# Reshaping a Helical Binder Against a Ribosomal Subunit Interface Protein

The surface at stake is made of two helical stretches of the target, one rich in lysine, the other offering a tyrosine, a valine and a threonine among polar and acidic neighbors. The target is the ribosomal subunit interface protein from Psittacicella, and the binder is an 85-residue minibinder. Every structure and every binding outcome here is computed; none is measured.

Target sequence: MALDVVGKAFEVTDAIKSHADKVVGKLSKLKVDLSYNTLALKKDGANYVTEYEVQTNLGRFFARGSATDCYVSITEAVNKIYDQVKKKLDKLQHPNKGKVAA

Starting binder sequence: GASDNELWRDVIESARDIMEDDGLSDADKAEFIISIANALLADRENIDSPLFRAALRVIEEGLENEGFSEANRERIRRIIRELRQ

Computed backbone of the complex, before any changes:
């Protein structure tokens, strides 16, 4: 599972790729299988917009980050995906929790 | 706020790994440090003081990289001076 980092009229430097790889690496803590892993960068006016999409064994997830700095934009998008996947995983690991709590 | 703090913790962890990565050029490392230093200056009121200081320390430690050009070192020193105010 390799991260694909794409620039939409935007130069993706080795530092950008390295930062993206490192923050995306936190997903490995969630014990899910990734089969598709794409991060796209563009500049929209004063903001850098990062669109991050992953296909997992739990489904497909998408998030957008936006910031005046590209590294911050990337980190925001990945953190949103981390939260989405974690919530899905927690639900699957505790099926019927709501029935017991009632 | 709390989401800015979580974001900056991840930026700081990434920065430490990037600065130790011998596979990255010094020019790319300097560009990264300058970029996050400017972002930190813009965000300083939105993050907790201990985290701000940790981010500032990473930026200051970047100047220990002997491979940075003098132009980049001066740019980083200028931003650090602003961050310390």
């Amino acid at each position: 599972m390799a991260l694909d980092v794409v620039g939409k009229a935007f130069e993706v430097t080795d530092a950008i790729k390295s930062h993206a790889d490192k923050v995306v690496g936190k997903l490995s803590k969630l014990k899910v299988d990734l089969s598709y892993n794409t991060l796209a960068l563009k500049k929209d006016g004063a903001n850098y917009v990062t669109e991050y999409e992953v296909q997992t064994n739990l489904g497909r997830f998408f998030a957008r980050g936006s910031a005046t700095d590209c590294y911050v934009s990337i980190t925001e998008a990945v953190n949103k995906i981390y939260d989405q996947v974690k919530k899905k995983l927690d639900k699957l690991q505790h099926p019927n929790k709501g029935k017991v709590a009632a | 706020g709390a989401s800015d703090n979580e974001l900056w913790r991840d930026v700081i962890e990434s920065a430490r790994d990037i600065m130790e990565d011998d596979g990255l050029s010094d020019a790319d490392k300097a560009e990264f440090i300058i970029s996050i230093a400017n972002a930190l200056l813009a965000d300083r009121e939105n993050i907790d003081s201990p985290l701000f200081r940790a981010a500032l320390r990473v930026i200051e430690e970047g100047l220990e990289n002997e491979g940075f050009s003098e132009a980049n070192r001066e740019r980083i020193r200028r931003i650090i001076r602003e961050l310390r105010q």

The binder covers this surface with its first two helices and the loop between them. In helix 1, L7 lies against the target's V72, T75 and E76, D10 forms a salt bridge with the target's K26, and I18 rests on H19 and K22. In the loop, L24 meets the target's D14 and S18. In helix 2, F32, S35 and I36 gather around the target's Y71. Each design below changes one or two residues of the best design so far.

## 1. A39->K

A39, in binder helix 2, is a small residue resting against the target's D69. The substitution offers a long, positively charged side chain instead. According to the prediction, the A39->K variant binds the target far worse than the best design so far, which stays unchanged. The model finds no placement it can trust, so K39's contacts cannot be read. Opposite charges might have been expected to help; perhaps lysine's size is the problem.

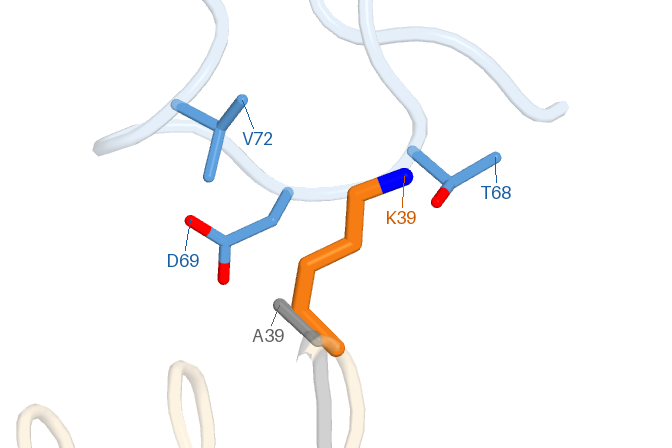
A39->K (old side chain gray, new one orange) near T68, D69 and V72 of the target (blue). In every panel, a dashed line is a polar contact in that particular model; the text follows the consensus of the predictions, so the two can differ.

## 2. W8->L and V11->S

Both residues sit in binder helix 1. W8 only grazes the target's V72, while V11 lies against T75. If W8->L and V11->S are made together, the binder is predicted to bind the target much worse, and neither is kept. No reliable pose emerges. Serine is smaller and more polar than valine, which may weaken the greasy contact, but the pair cannot be separated.

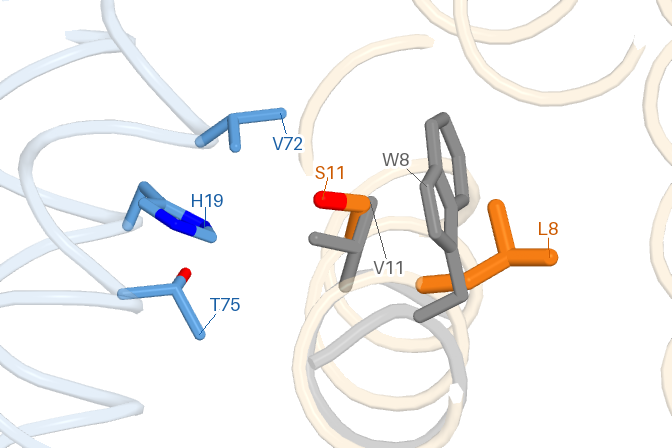
W8->L and V11->S near H19, V72 and T75 of the target.

## 3. D28->T

D28, in binder helix 2, touches the target's A15 and lies close to D14, another negative charge. Threonine removes the binder's charge. In the event of D28->T, affinity for the target will probably decrease sharply, so D28 stays. T28 still touches A15, and S14 of the binder now leans on H19, but the binder's L24 loses S18 and its F32 loses H19. Relieving the like charges evidently isn't enough; the loosened neighbors may account for part of the drop.

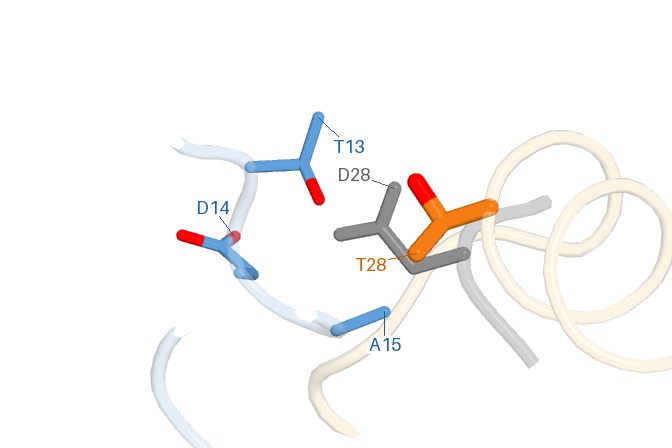
D28->T near T13, D14 and A15 of the target.

## 4. I18->W and S35->Y

I18, in helix 1, rests on the target's H19 and K22. S35, in helix 2, hydrogen-bonds to D69 and touches Y71. Both substitutions bring in large aromatic rings. Computed against the best design so far, the pair is strongly negative for binding, and it is dropped. The model settles on no dependable arrangement. Added bulk is a plausible cause, though nothing shows which ring matters more.

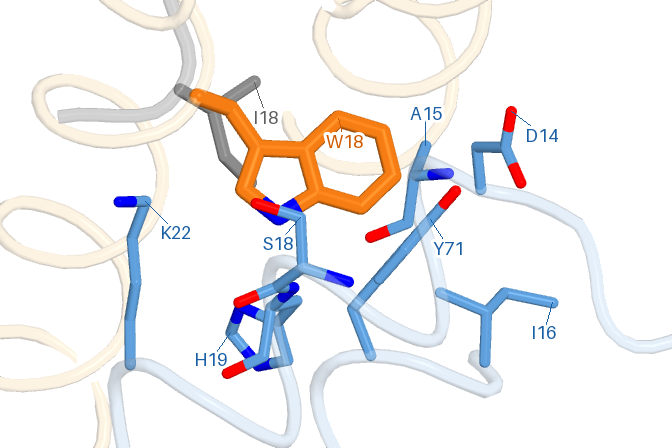
I18->W, laid onto the earlier design's pose, near D14, A15, I16, S18, H19, K22 and Y71 of the target.

## 5. L7->R

L7, in helix 1, lies against the target's V72, T75 and E76. Arginine is longer and charged. In the L7->R variant, recognition of the target is predicted to be far poorer than in the best design so far, so L7 remains. No trustworthy pose is found. A charged side chain is probably a poor substitute for a greasy one beside V72, even with the acidic E76 nearby.

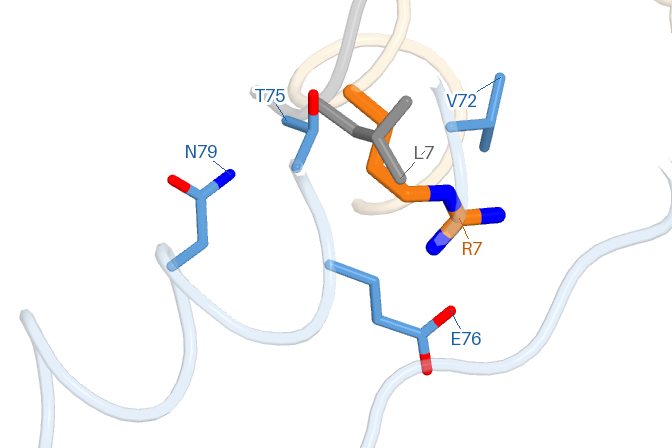
L7->R near V72, T75, E76 and N79 of the target.

## 6. E6->R

E6, near the start of helix 1, sits close to the target's D83, so two negative charges face each other. The substitution reverses the binder's charge. As a result of E6->R, predicted affinity increases, and R6 is carried forward. R6 forms a salt bridge with D83 and rests on N79, though it also comes near K26, a like charge. Swapping repulsion for attraction at D83 is a reasonable but unproven explanation.

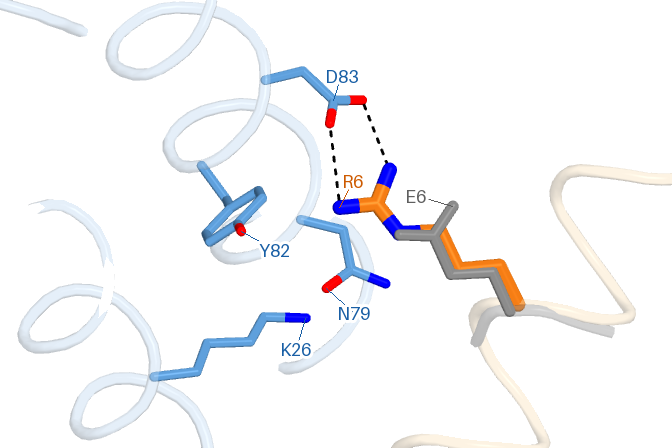
E6->R near K26, N79, Y82 and D83 of the target.

## 7. L7->I

Position 7 returns, with L7 still against the target's V72, T75 and E76. Isoleucine is equally greasy but branches closer to the backbone. According to the prediction, the L7->I variant binds the target better than the best design so far, and I7 is carried forward. I7 keeps T75 and E76 but not V72, and the binder's V11 loses T75. The contacts therefore don't explain the gain; a better-fitting shape is only a guess.

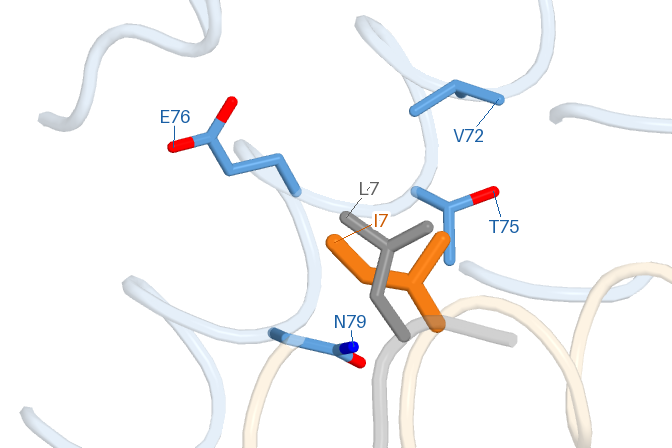
L7->I near V72, T75, E76 and N79 of the target.

## 8. L24->I and F32->M

L24, in the loop, touches the target's D14 and S18; F32, in helix 2, lies against Y71. Both substitutions keep the side chains greasy, and methionine trades a ring for a flexible chain. If both are made, the binder is predicted to bind the target better, and both are carried forward. I24 meets D14 and A15, and M32 stays on Y71. The binder's I7 regains V72 and its I18 reaches A15 and S18, while E31 loses its hydrogen bond to Y71. The wider greasy contact may help, but credit cannot be divided between the two.

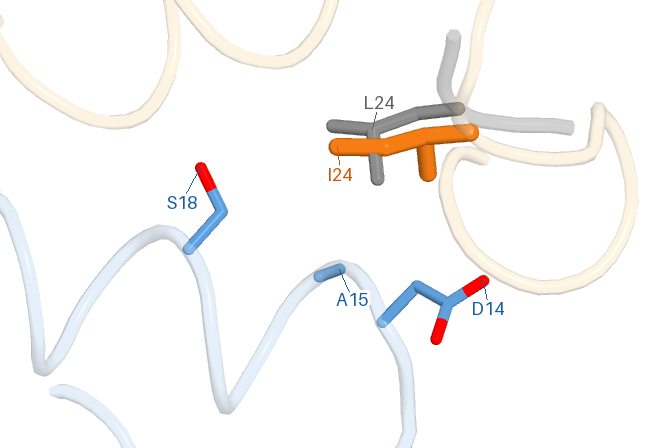
L24->I near D14, A15 and S18 of the target.

## 9. I24->Y

I24, now in the loop, rests on the target's D14 and A15. Tyrosine adds a ring and a hydroxyl. In the event of I24->Y, affinity for the target will probably fall steeply, so I24 stays. Y24 actually gains contact with S18, including a hydrogen bond. Elsewhere, however, the binder's I18 loses H19, and D28 loses its hydrogen bond to the backbone of D14. The larger side chain may disturb these neighbors.

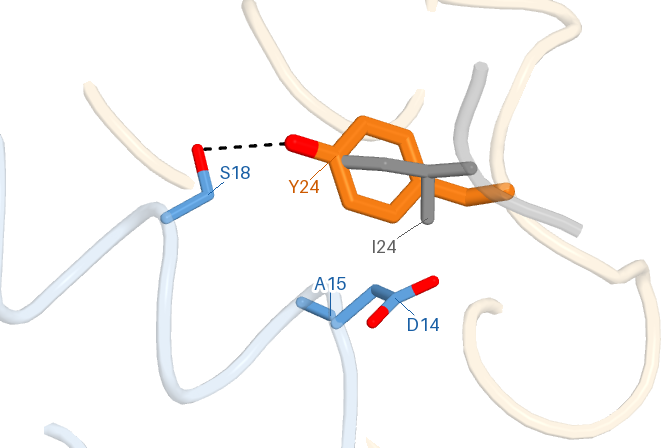
I24->Y near D14, A15 and S18 of the target.

## 10. I7->V

I7 lies against the target's V72, T75 and E76. Valine is slightly smaller, with the same branching near the backbone. Computed against the best design so far, I7->V is roughly flat for binding, and I7 is retained. V7 touches the same three residues, which fits the similar outcome.

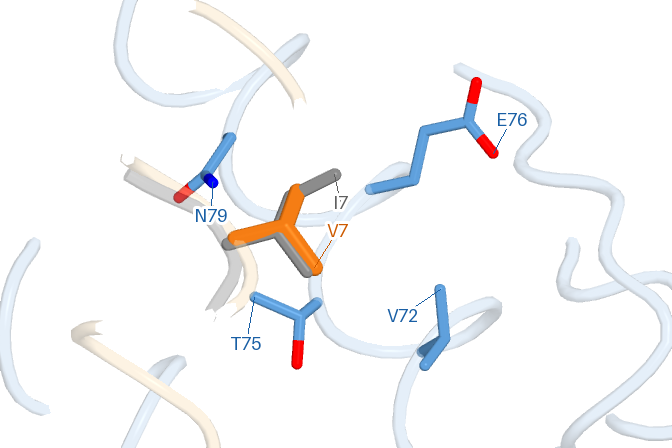
I7->V near V72, T75, E76 and N79 of the target.

## 11. E61->D

E61, in binder helix 3, has no steady contact with the target. Aspartate keeps the charge on a shorter side chain. In the E61->D variant, recognition of the target is predicted to be about equal to that of the best design so far, and E61 is retained. D61 makes no steady contact either, so little change is unsurprising.

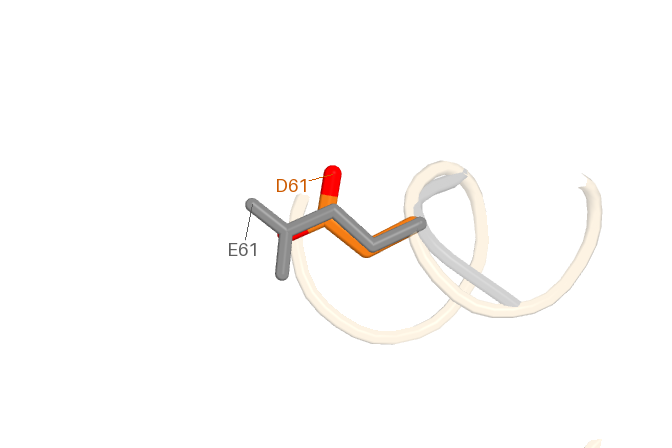
E61->D, with no target residue close enough to be drawn.

## 12. M32->W

M32, in helix 2, rests on the target's Y71. Tryptophan is bulkier and aromatic. As a result of M32->W, predicted affinity decreases greatly, and M32 stays. W32 keeps Y71 and adds a hydrogen bond to H19, yet the binder's I18 loses A15 and S18, and D28 loses its hydrogen bond to the backbone of D14. The new contacts apparently don't repay that cost, perhaps because the ring is too large here.

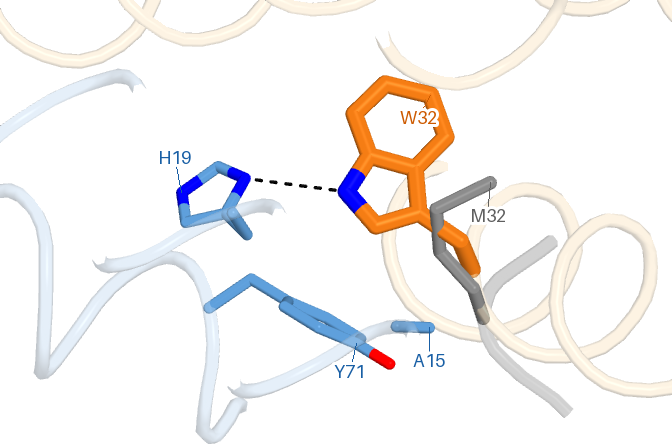
M32->W near A15, H19 and Y71 of the target.

## 13. D17->Y and M32->E

D17, in helix 1, forms a salt bridge with the target's K22; M32 rests on Y71. One substitution removes a negative charge, and the other puts one in a greasy spot. According to the prediction, the D17->Y and M32->E variant binds the target far worse than the best design so far, so both are discarded. No pose can be relied on. Losing the attraction to K22 and the greasy contact with Y71 could each contribute, but they are not tested apart.

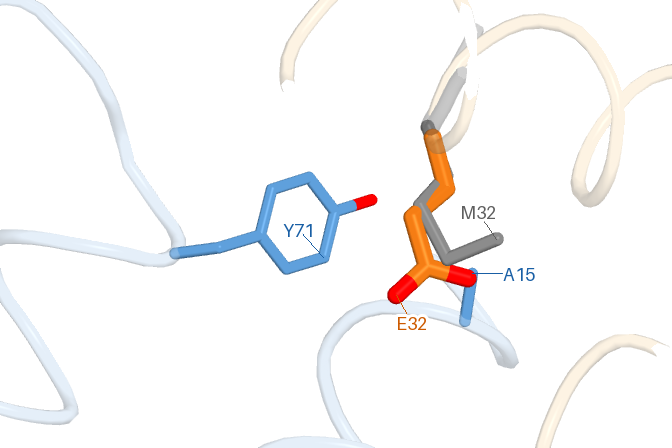
M32->E near A15 and Y71 of the target.

## 14. R6->E

R6 rests on the target's N79 and forms a salt bridge with D83. This substitution restores the original glutamate in a changed background. If R6->E is made, the binder is predicted to bind the target about equally well, and R6 is retained. E6 only brushes N79, and the salt bridge is gone. That bridge therefore seems to matter little here, which weakens the charge explanation for the earlier gain.

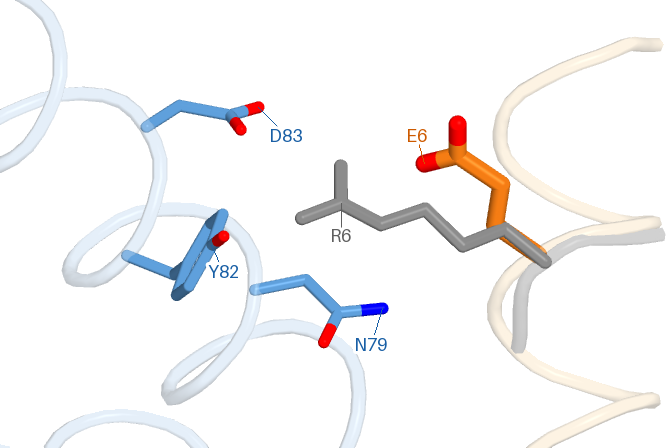
R6->E near N79, Y82 and D83 of the target.

## 15. A27->R and R75->T

A27, in helix 2, and R75, in helix 4, both lack steady contact with the target. In the event of both substitutions, affinity for the target will probably stay about where it is, and neither is adopted. R27 only skims the target's E11, despite their opposite charges, and T75 of the binder touches nothing steadily. Such slight contact fits the small effect.

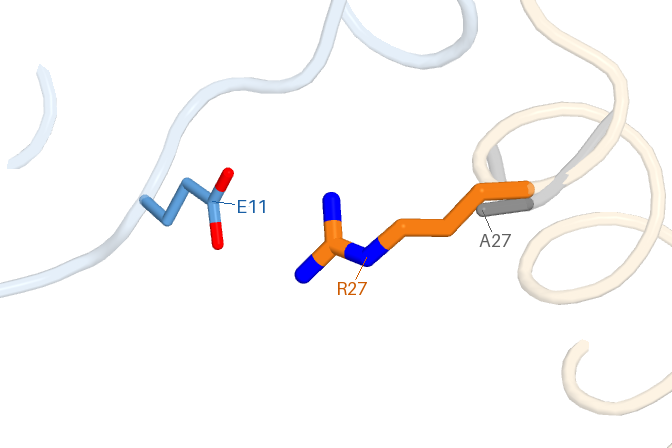
A27->R near E11 of the target.

## 16. S35->A and A39->G

S35 hydrogen-bonds to the target's D69 and touches Y71, while A39 rests on D69. Both substitutions trim already small side chains. Computed against the best design so far, the pair is nearly flat for binding, and neither is adopted. A35 keeps Y71 but loses the hydrogen bond, G39 barely meets T68 and D69, and the binder's V11 gains V72. That gain may offset the losses.

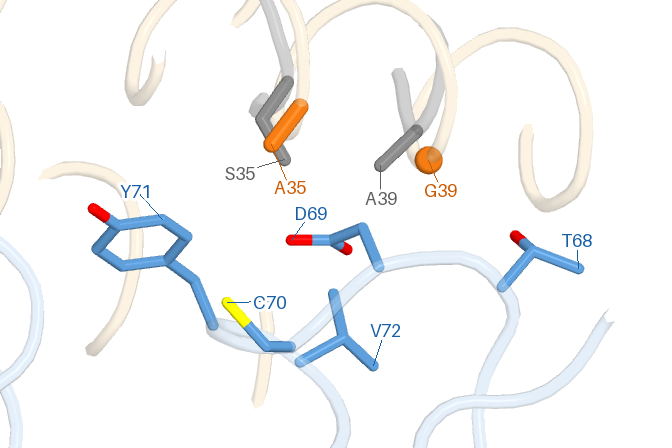
S35->A and A39->G near T68, D69, C70, Y71 and V72 of the target.

## The final design

The overall best is the design reached with L24->I and F32->M, which also carries E6->R and L7->I. It is predicted to bind far better than the starting design.

Final binder sequence: GASDNRIWRDVIESARDIMEDDGISDADKAEMIISIANALLADRENIDSPLFRAALRVIEEGLENEGFSEANRERIRRIIRELRQ

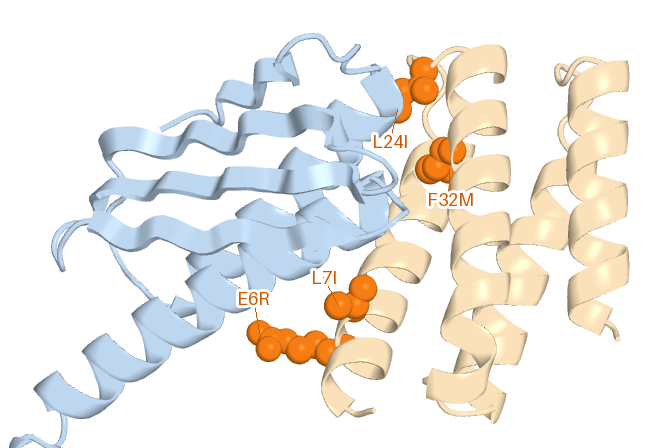
The whole final complex, with the target pale blue, the binder pale orange and the side chains that differ from the start shown as orange spheres.

## What this target wants from a binder

The predictions favor a greasy, branched side chain at binder position 7, against V72, T75 and E76: isoleucine and valine do about equally well, leucine less well, and arginine badly. Around D14 and A15, they favor isoleucine at 24 over tyrosine. At 32, beside Y71, methionine outperforms tryptophan; glutamate fails too, though only alongside D17->Y. The gain from I24 and M32 remains shared.

Aspartate at 28 is clearly preferred to threonine, despite the nearby D14. Acidic D10, E13 and D17 suit the target's K22 and K26, although only D17 is altered, and never alone. Near D69 and Y71, small residues at 35 and 39 are tolerated, while lysine at 39 is not. I18 is best left alone, since its only replacement, tryptophan, fails in company with S35->Y. Position 6 remains uncertain: arginine helps at first, yet glutamate later does as well.

The main things to avoid are oversized side chains in the close contacts and charge in the greasy ones. A new hydrogen bond is no guarantee of a gain if neighboring contacts give way, and substitutions far from the target change little.